The target is a DUF5069 domain-containing protein from Opitutae.

Target sequence: MQKLRRPSDKLAGCVWLPRFIDKTRYYLAGTLEPDFVLPYCHPVATDGAFLKHFGIQKQEIIEVIRLSSGSDAPVGEWFQGRSACSANHVEAWNALAPNLGRPGFPVHRGFQFLLKTYYGGDIPDPRVDSVFTVIAFDEGYLEELTPRDSLKSMQ

Starting minibinder: MEEEKRILKRLFLSFLFSEVDGGSDEEIEEEFMRFVEEVVESYTEDDPDGEEMVRILRKLLKN

Predicted complex (target, then binder):
């Protein structure tokens, strides 16, 4: 599986933006996995929702990332310079996107369908209660934080 | 098939902002299949692995 930064990772205070940059860099290199290429920037997918929330044109952010030559700093500076990406817009996105799938938030019913259909009805980890945390579960990010109390290194 | 399910699962994880007021499994699946249809129709990459995936999805979208 191709490595992308976590959905919850931030650039310019904004969740998803590092992950979007990673996808875009792979896309520009012609190496983005087909599973990610198909929904990339689709209006009803997370990338599309991200772009729509901030009023970002797909072609514009791709070009900014292309010109950044692998550095996040120019992308973050460009993002922060947009009036539609001010602190209040970032705060609204950060309050919405990480909660997608939770009760009382958008796509909760879709999240339940996801677990029923593709995860055998449940994922037995209480941290997995949203779309962001299912992605983290699938991509091995939740396992990085598991403490080992009773079996110390024996090497 | 296990590969078909893997592909659909990963697409479903991307599929977030469909509104289904009724919230039935049938309505959610219908919205998702429209999304799958749209991403398949817009696929333009020249990649053998991607072409195979699209071929699989087109088979699933047939009657």

All structures and binding outcomes here are computed predictions, not measurements.

The first mutant carries F17P, S18Q and T44K. In the binder's loops, F17 and S18 only graze target V107, and T44 has no lasting contact. With these edits, the binder likely ranks above the starting design and becomes the reference. P17 now rests against target V107, Q18 brushes target V44, and K44 stays free. Proline may steady the loop after helix 1, though its effect cannot be separated from the others.

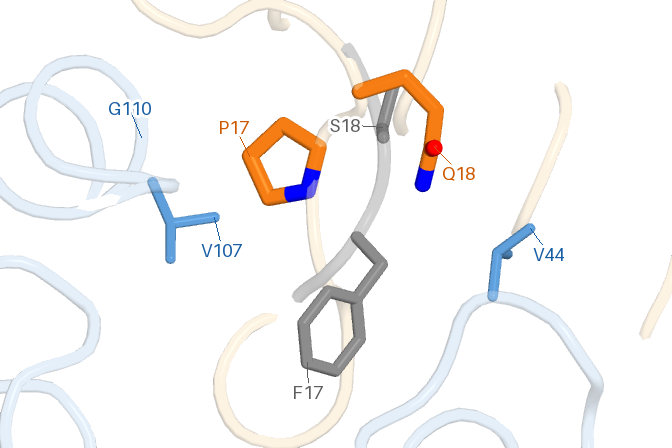
F17P and S18Q near target V44, V107 and G110, with old side chains gray, new ones orange and target residues blue. These views use one predicted model apiece and draw its polar contacts as dashes; the discussion ignores those that don't recur across predictions.

Next come L13I, E19L, G22D and D49G. L13, in helix 1, lies against target L114, V134, I135 and D138, while the three loop residues make little or no contact. This mutant is predicted to bind more tightly, and its edits join the reference. I13 keeps the three hydrophobic partners, and the new loop residues only skim the target. Elsewhere, binder R10 gains a salt bridge to target E33. Isoleucine may suit the nonpolar patch better, but the gain belongs to the whole set.

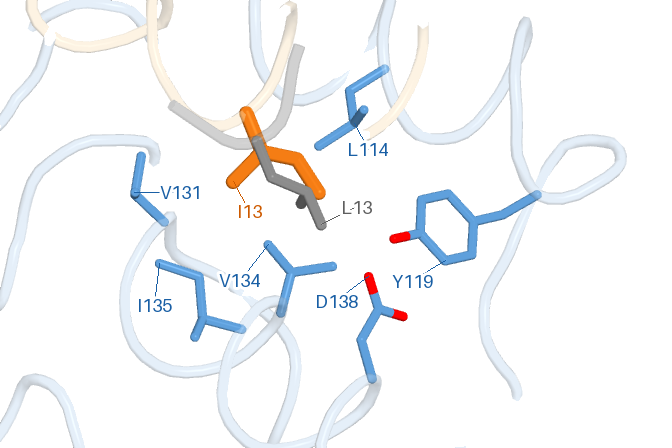
L13I among target L114, V134, I135 and D138.

F12M, F35V, V39N and G50M span all three helices. F12 meets target F113, L114 and Y118, F35 meets target V44, V39 meets target L38 and H42, and G50 is scarcely involved. The modelled association deteriorates sharply, so the reference stays. M12 keeps its partners and M50 adds packing, but V35 hardly reaches target V44, and N39 loses target L38 while hydrogen-bonding to H42. Thinner hydrophobic cover from helix 2 is a plausible cause.

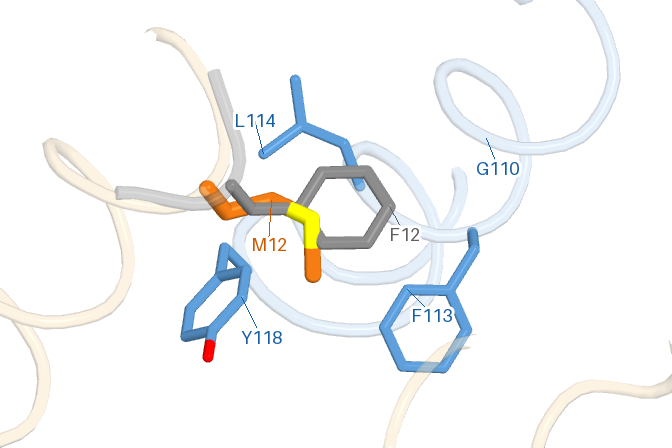
F12M beside target F113, L114 and Y118.

Another mutant combines L8S, E29V and F35Y, at helical positions touching target Y118, F113 and V44 respectively. The complex is expected to be far less stable, and the edits are dropped. All three partners remain, and S8 adds a hydrogen bond to target Y118. The contacts do not explain the result, although placing hydroxyls at nonpolar contacts may carry a desolvation cost.

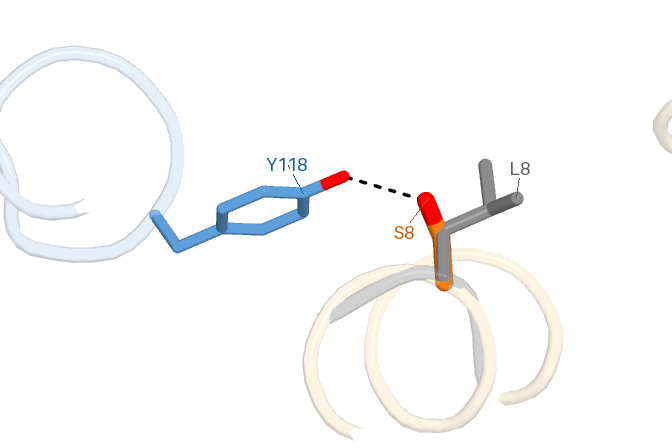
L8S next to target Y118.

Now consider R10H, F15Y and S42R. In helix 1, R10 forms salt bridges with target E33 and D35, and F15 covers target V44 and A45. S42, in helix 2, hydrogen-bonds to target H42. The predicted effect on affinity is strongly detrimental. H10 loses both bridges, Y15 loses target A45, and R42 trades the hydrogen bond for packing. Histidine, short and mostly neutral, probably serves this acidic patch poorly.

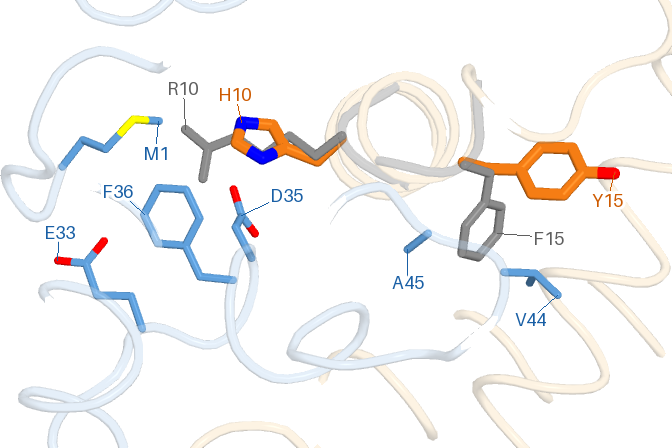
R10H and F15Y with target E33, D35, V44 and A45.

The same reference receives R6K, P17F, E29R and F35Y. R6 pairs with target D35, P17 nestles against target T46, L100 and V131, and E29 and F35 touch target F113 and V44. The computed outcome is strongly negative for binding. K6 loses its partner. F17 reaches target A49, W93 and A97, but binder Q18 loses its hold on target A45 and A49, suggesting that the ring displaces its neighbour.

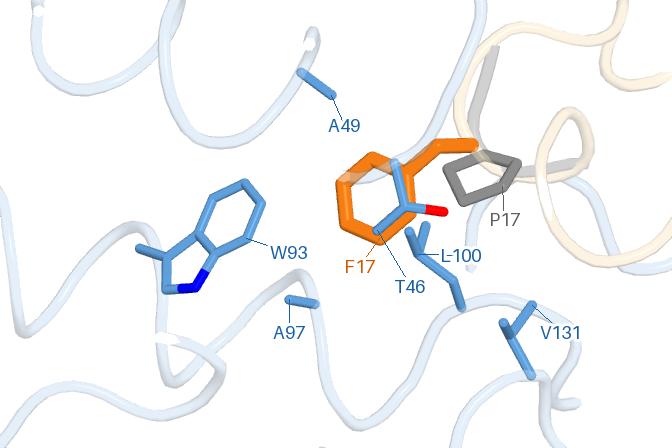
P17F amid target T46, A49, W93, A97 and L100.

Q18E, L19M and D47E all fall in loops. Q18 hydrogen-bonds to the backbone of target P43 and A45, whereas L19 and D47 make only glancing contact. This mutant likely ranks far below the reference. E18 still touches target V44 but loses both bonds, and M19 and E47 remain peripheral. Glutamine's amide can donate hydrogen bonds to backbone carbonyls and glutamate's carboxylate cannot, which may explain the loss.

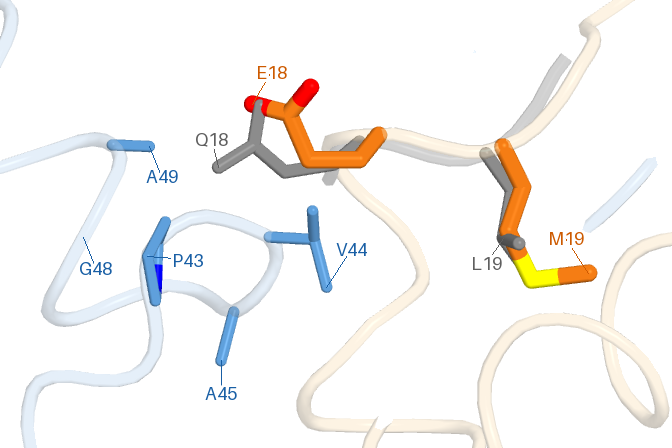
Q18E and L19M with target P43, V44, A45 and A49.

Take F12G, D21E and F35Y. F12 sits against target F113, L114 and Y118, loop residue D21 touches target P106 and bonds to the V107 backbone, and F35 meets target V44. Binding is predicted to be much looser. G12 retains only a trace of contact, E21 loses the hydrogen bond, and Y35 adds target H42. Glycine probably leaves a hydrophobic gap and may also destabilise helix 1.

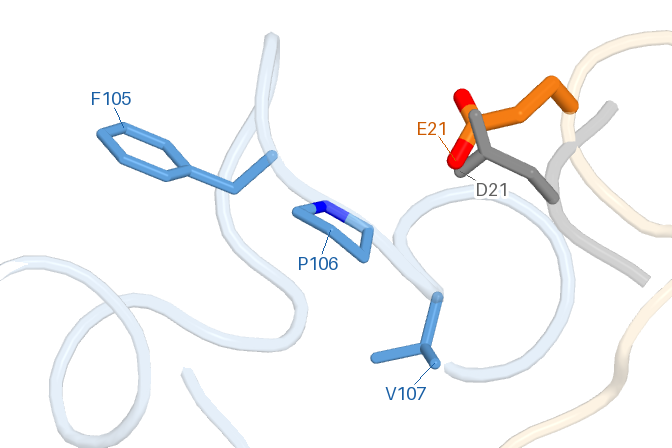
D21E near target F105, P106 and V107.

The next mutant has R10K, P17L, D21H and E29I. R10 bridges to target E33 and D35, P17 contacts target T46, L100 and V131, D21 holds target P106 and V107, and E29 touches target F113. In the model, association deteriorates greatly. K10 forms neither bridge, L17 keeps only target L100, H21 merely brushes target R109, and I29 keeps its partner. Binder Q18 also loses its backbone bonds, so a disturbed loop may compound the weaker charge pairing.

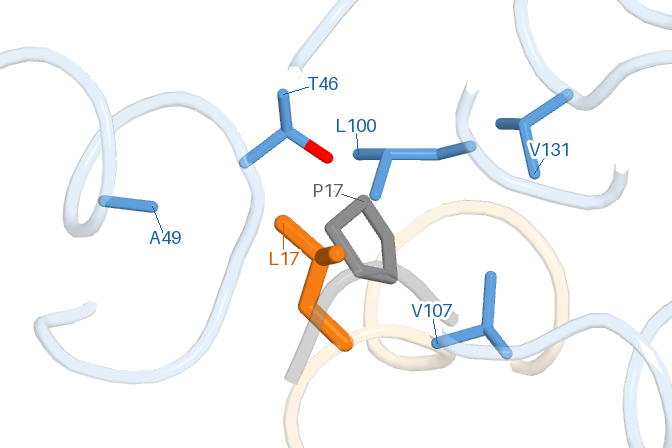
P17L with target T46, L100 and V131.

K5R, K9R, D47S and G50I follow. In helix 1, both lysines lean on target Y118, and K9 also engages target Y119 and D138. D47 and G50 hardly touch the target. The complex is expected to be about as stable as before, so the reference is retained. R9 preserves the salt bridge to target D138, R5 bonds to the backbone of target T117, S47 is free, and I50 meets target P34 and V37. These gains may be offset by losses, including binder R10's bridge to target E33.

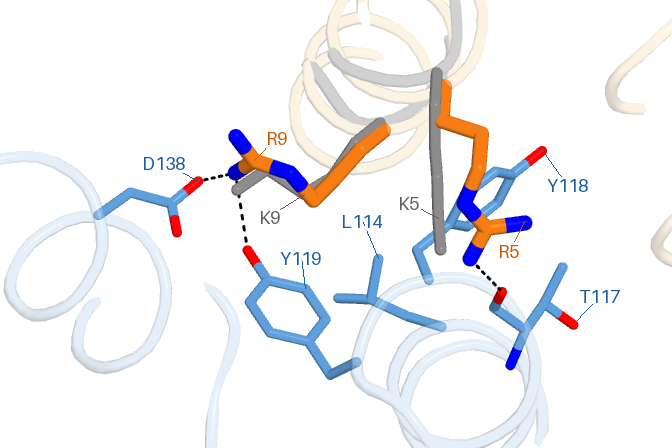
K9R and K5R beside target T117, Y118, Y119 and D138.

Consider D22E, F35M and G49F. D22 grazes target R109, F35 rests on target V44, and G49 skims target P34 and V37. The expected effect on affinity is severely detrimental. F49 gains packing with target G30 and V37, but E22 has no lasting contact and M35 largely leaves target V44. Added bulk at the rim apparently cannot replace the ring at position 35.

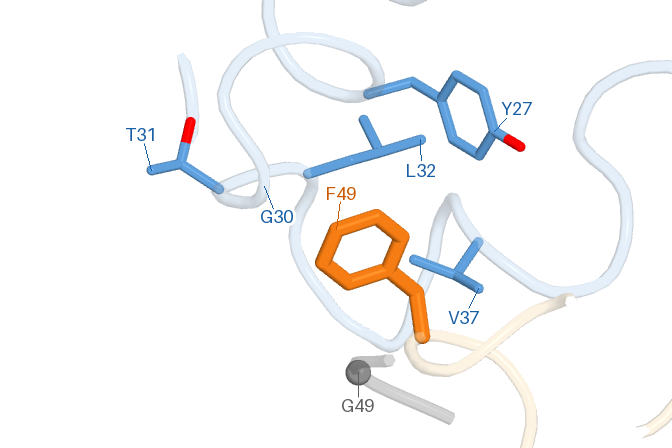
G49F near target Y27, G30 and V37.

R10K, I28L, F35L and V39I each preserve charge or hydrophobicity. R10 pairs with target E33 and D35. Along helix 2, I28 spans target R109, G110 and F113, F35 meets target V44, and V39 meets target L38 and H42. The computed result is heavily negative for binding. K10 loses the bridges and L28 keeps only target F113, while L35 and I39 keep their partners. Reach and shape seem to matter as well as chemical class.

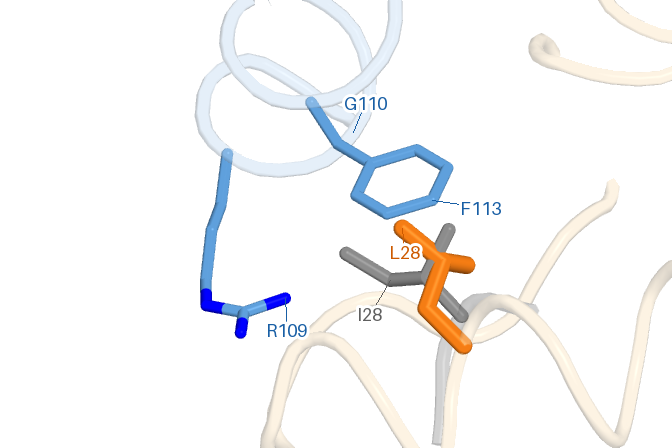
I28L against target R109, G110 and F113.

Another set is F12L, I13F and E38A. F12 and I13 share target L114 within a broad hydrophobic surface, while E38 lightly touches target H42 and V44. The mutant likely ranks far beneath the reference. It cannot be placed reliably on the target, so its contacts are unknown. Shifting the aromatic bulk from position 12 to 13 may spoil the fit.

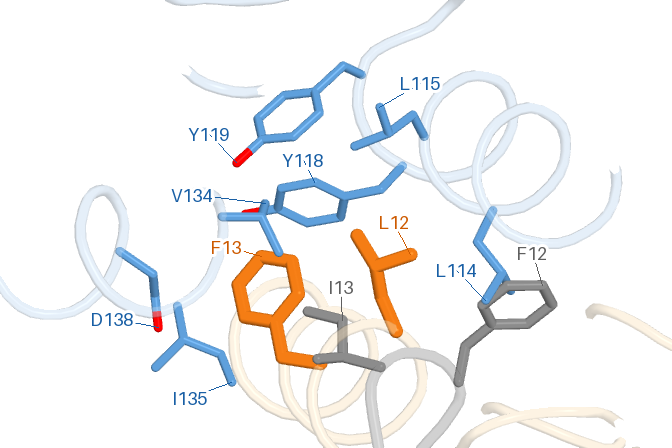
I13F and F12L with target L114, Y118, V134 and I135.

P17F, Q18S and D47S return to the loops. P17 touches target T46, L100 and V131, Q18 bonds to target P43 and A45, and D47 grazes target Y27. Predicted binding is far looser than the reference's. F17 contacts target A49 and L100, S18 keeps only target V44, and S47 stays marginal. This restores the starting residues at 17 and 18, supporting the value of proline and glutamine as a pair.

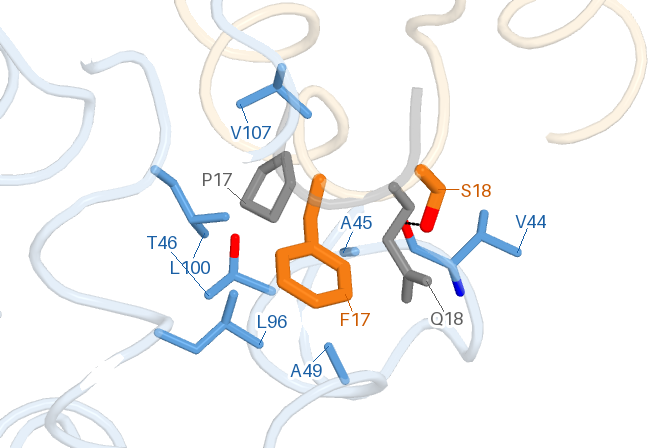
P17F and Q18S near target V44, A45, A49 and L100.

Now take K9E, F15Y, D25A and F32H. K9 and D25 form salt bridges with target D138 and K116 respectively, F15 covers target V44 and A45, and F32 brushes target Y118. The predicted association worsens drastically, and no trustworthy binding geometry emerges. Possibly E9 repels target D138, while A25 has no charge to offer target K116.

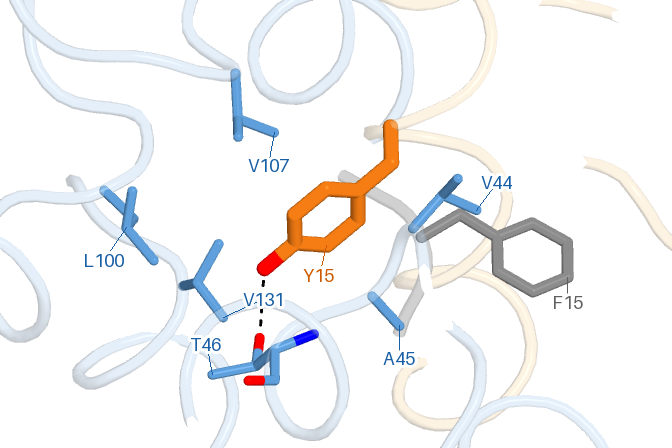
F15Y with target V44, A45 and T46.

F15Y also appears with L19K, E29K and F35I. Both phenylalanines touch target V44, L19 skims target V107, and E29 lies against target F113. The modelled complex is much less stable. Y15 adds target P39 and H42, K19 is free, and K29 and I35 keep their partners. Farther away, binder F12 loses target Y118 and binder R10 loses target E33. The local contacts explain little, but the binder may have shifted as a whole.

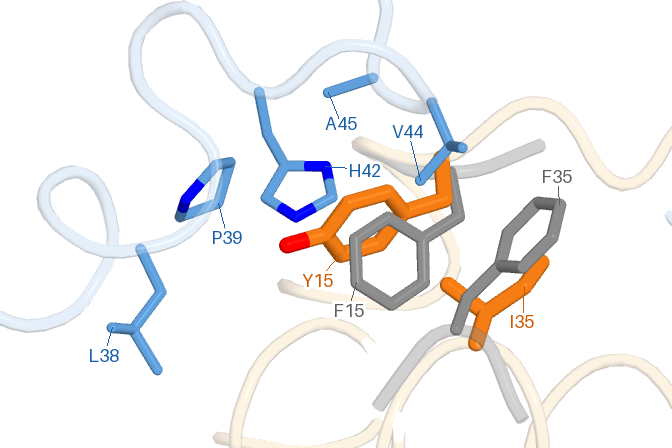
F15Y and F35I beside target P39, H42, V44 and A45.

A further mutant carries K9R, S14P and M53R. K9 engages target Y118, Y119 and D138, S14 shares a backbone hydrogen bond with target T46, and M53 in helix 3 covers target P34, D35 and L38. The predicted effect on affinity is highly detrimental, and the placement is too uncertain to read contacts. K9R was tolerated in another combination, so suspicion falls on proline distorting helix 1 or on R53 bringing charge to a largely nonpolar contact.

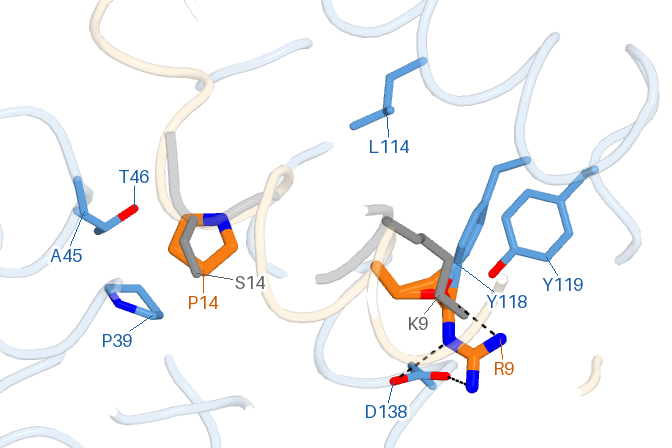
K9R and S14P with target P39, T46, Y118 and D138.

The best design overall is the second mutant, which carries L13I, F17P, S18Q, E19L, G22D, T44K and D49G. It is predicted to bind far better than the start, with a confidently modelled interface.

Final sequence: MEEEKRILKRLFISFLPQLVDDGSDEEIEEEFMRFVEEVVESYKEDDPGGEEMVRILRKLLKN

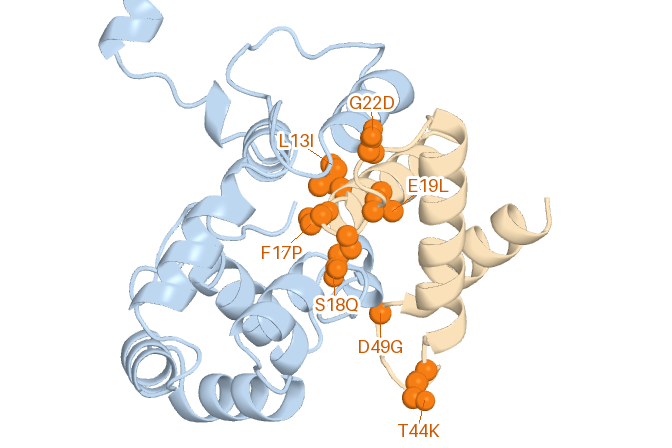
The final complex, with the target pale blue, the binder pale orange and side chains that differ from the start as orange spheres.

The predictions favor a binder anchored by helix 1 and the following loop, although grouped edits make each residue's role an inference. They favor aromatic F12 and branched I13 around target L114, I28 against target G110 and F113, and phenylalanines at 15 and 35 on target V44. The preferred loop has compact P17, hydrogen-bond-donating Q18 and short, acidic D21, with S14 just before it bonding to target T46.

Around this core, they favor arginine at 10 for target E33 and D35, lysine or arginine at 9 for target D138, D25 for target K116, and nonpolar V39 and M53 on target L38. They argue against shrinking the hydrophobic anchors or making them polar, putting bulk at 17 or proline at 14, and giving up salt bridges or backbone hydrogen bonds for extra contact at the rim.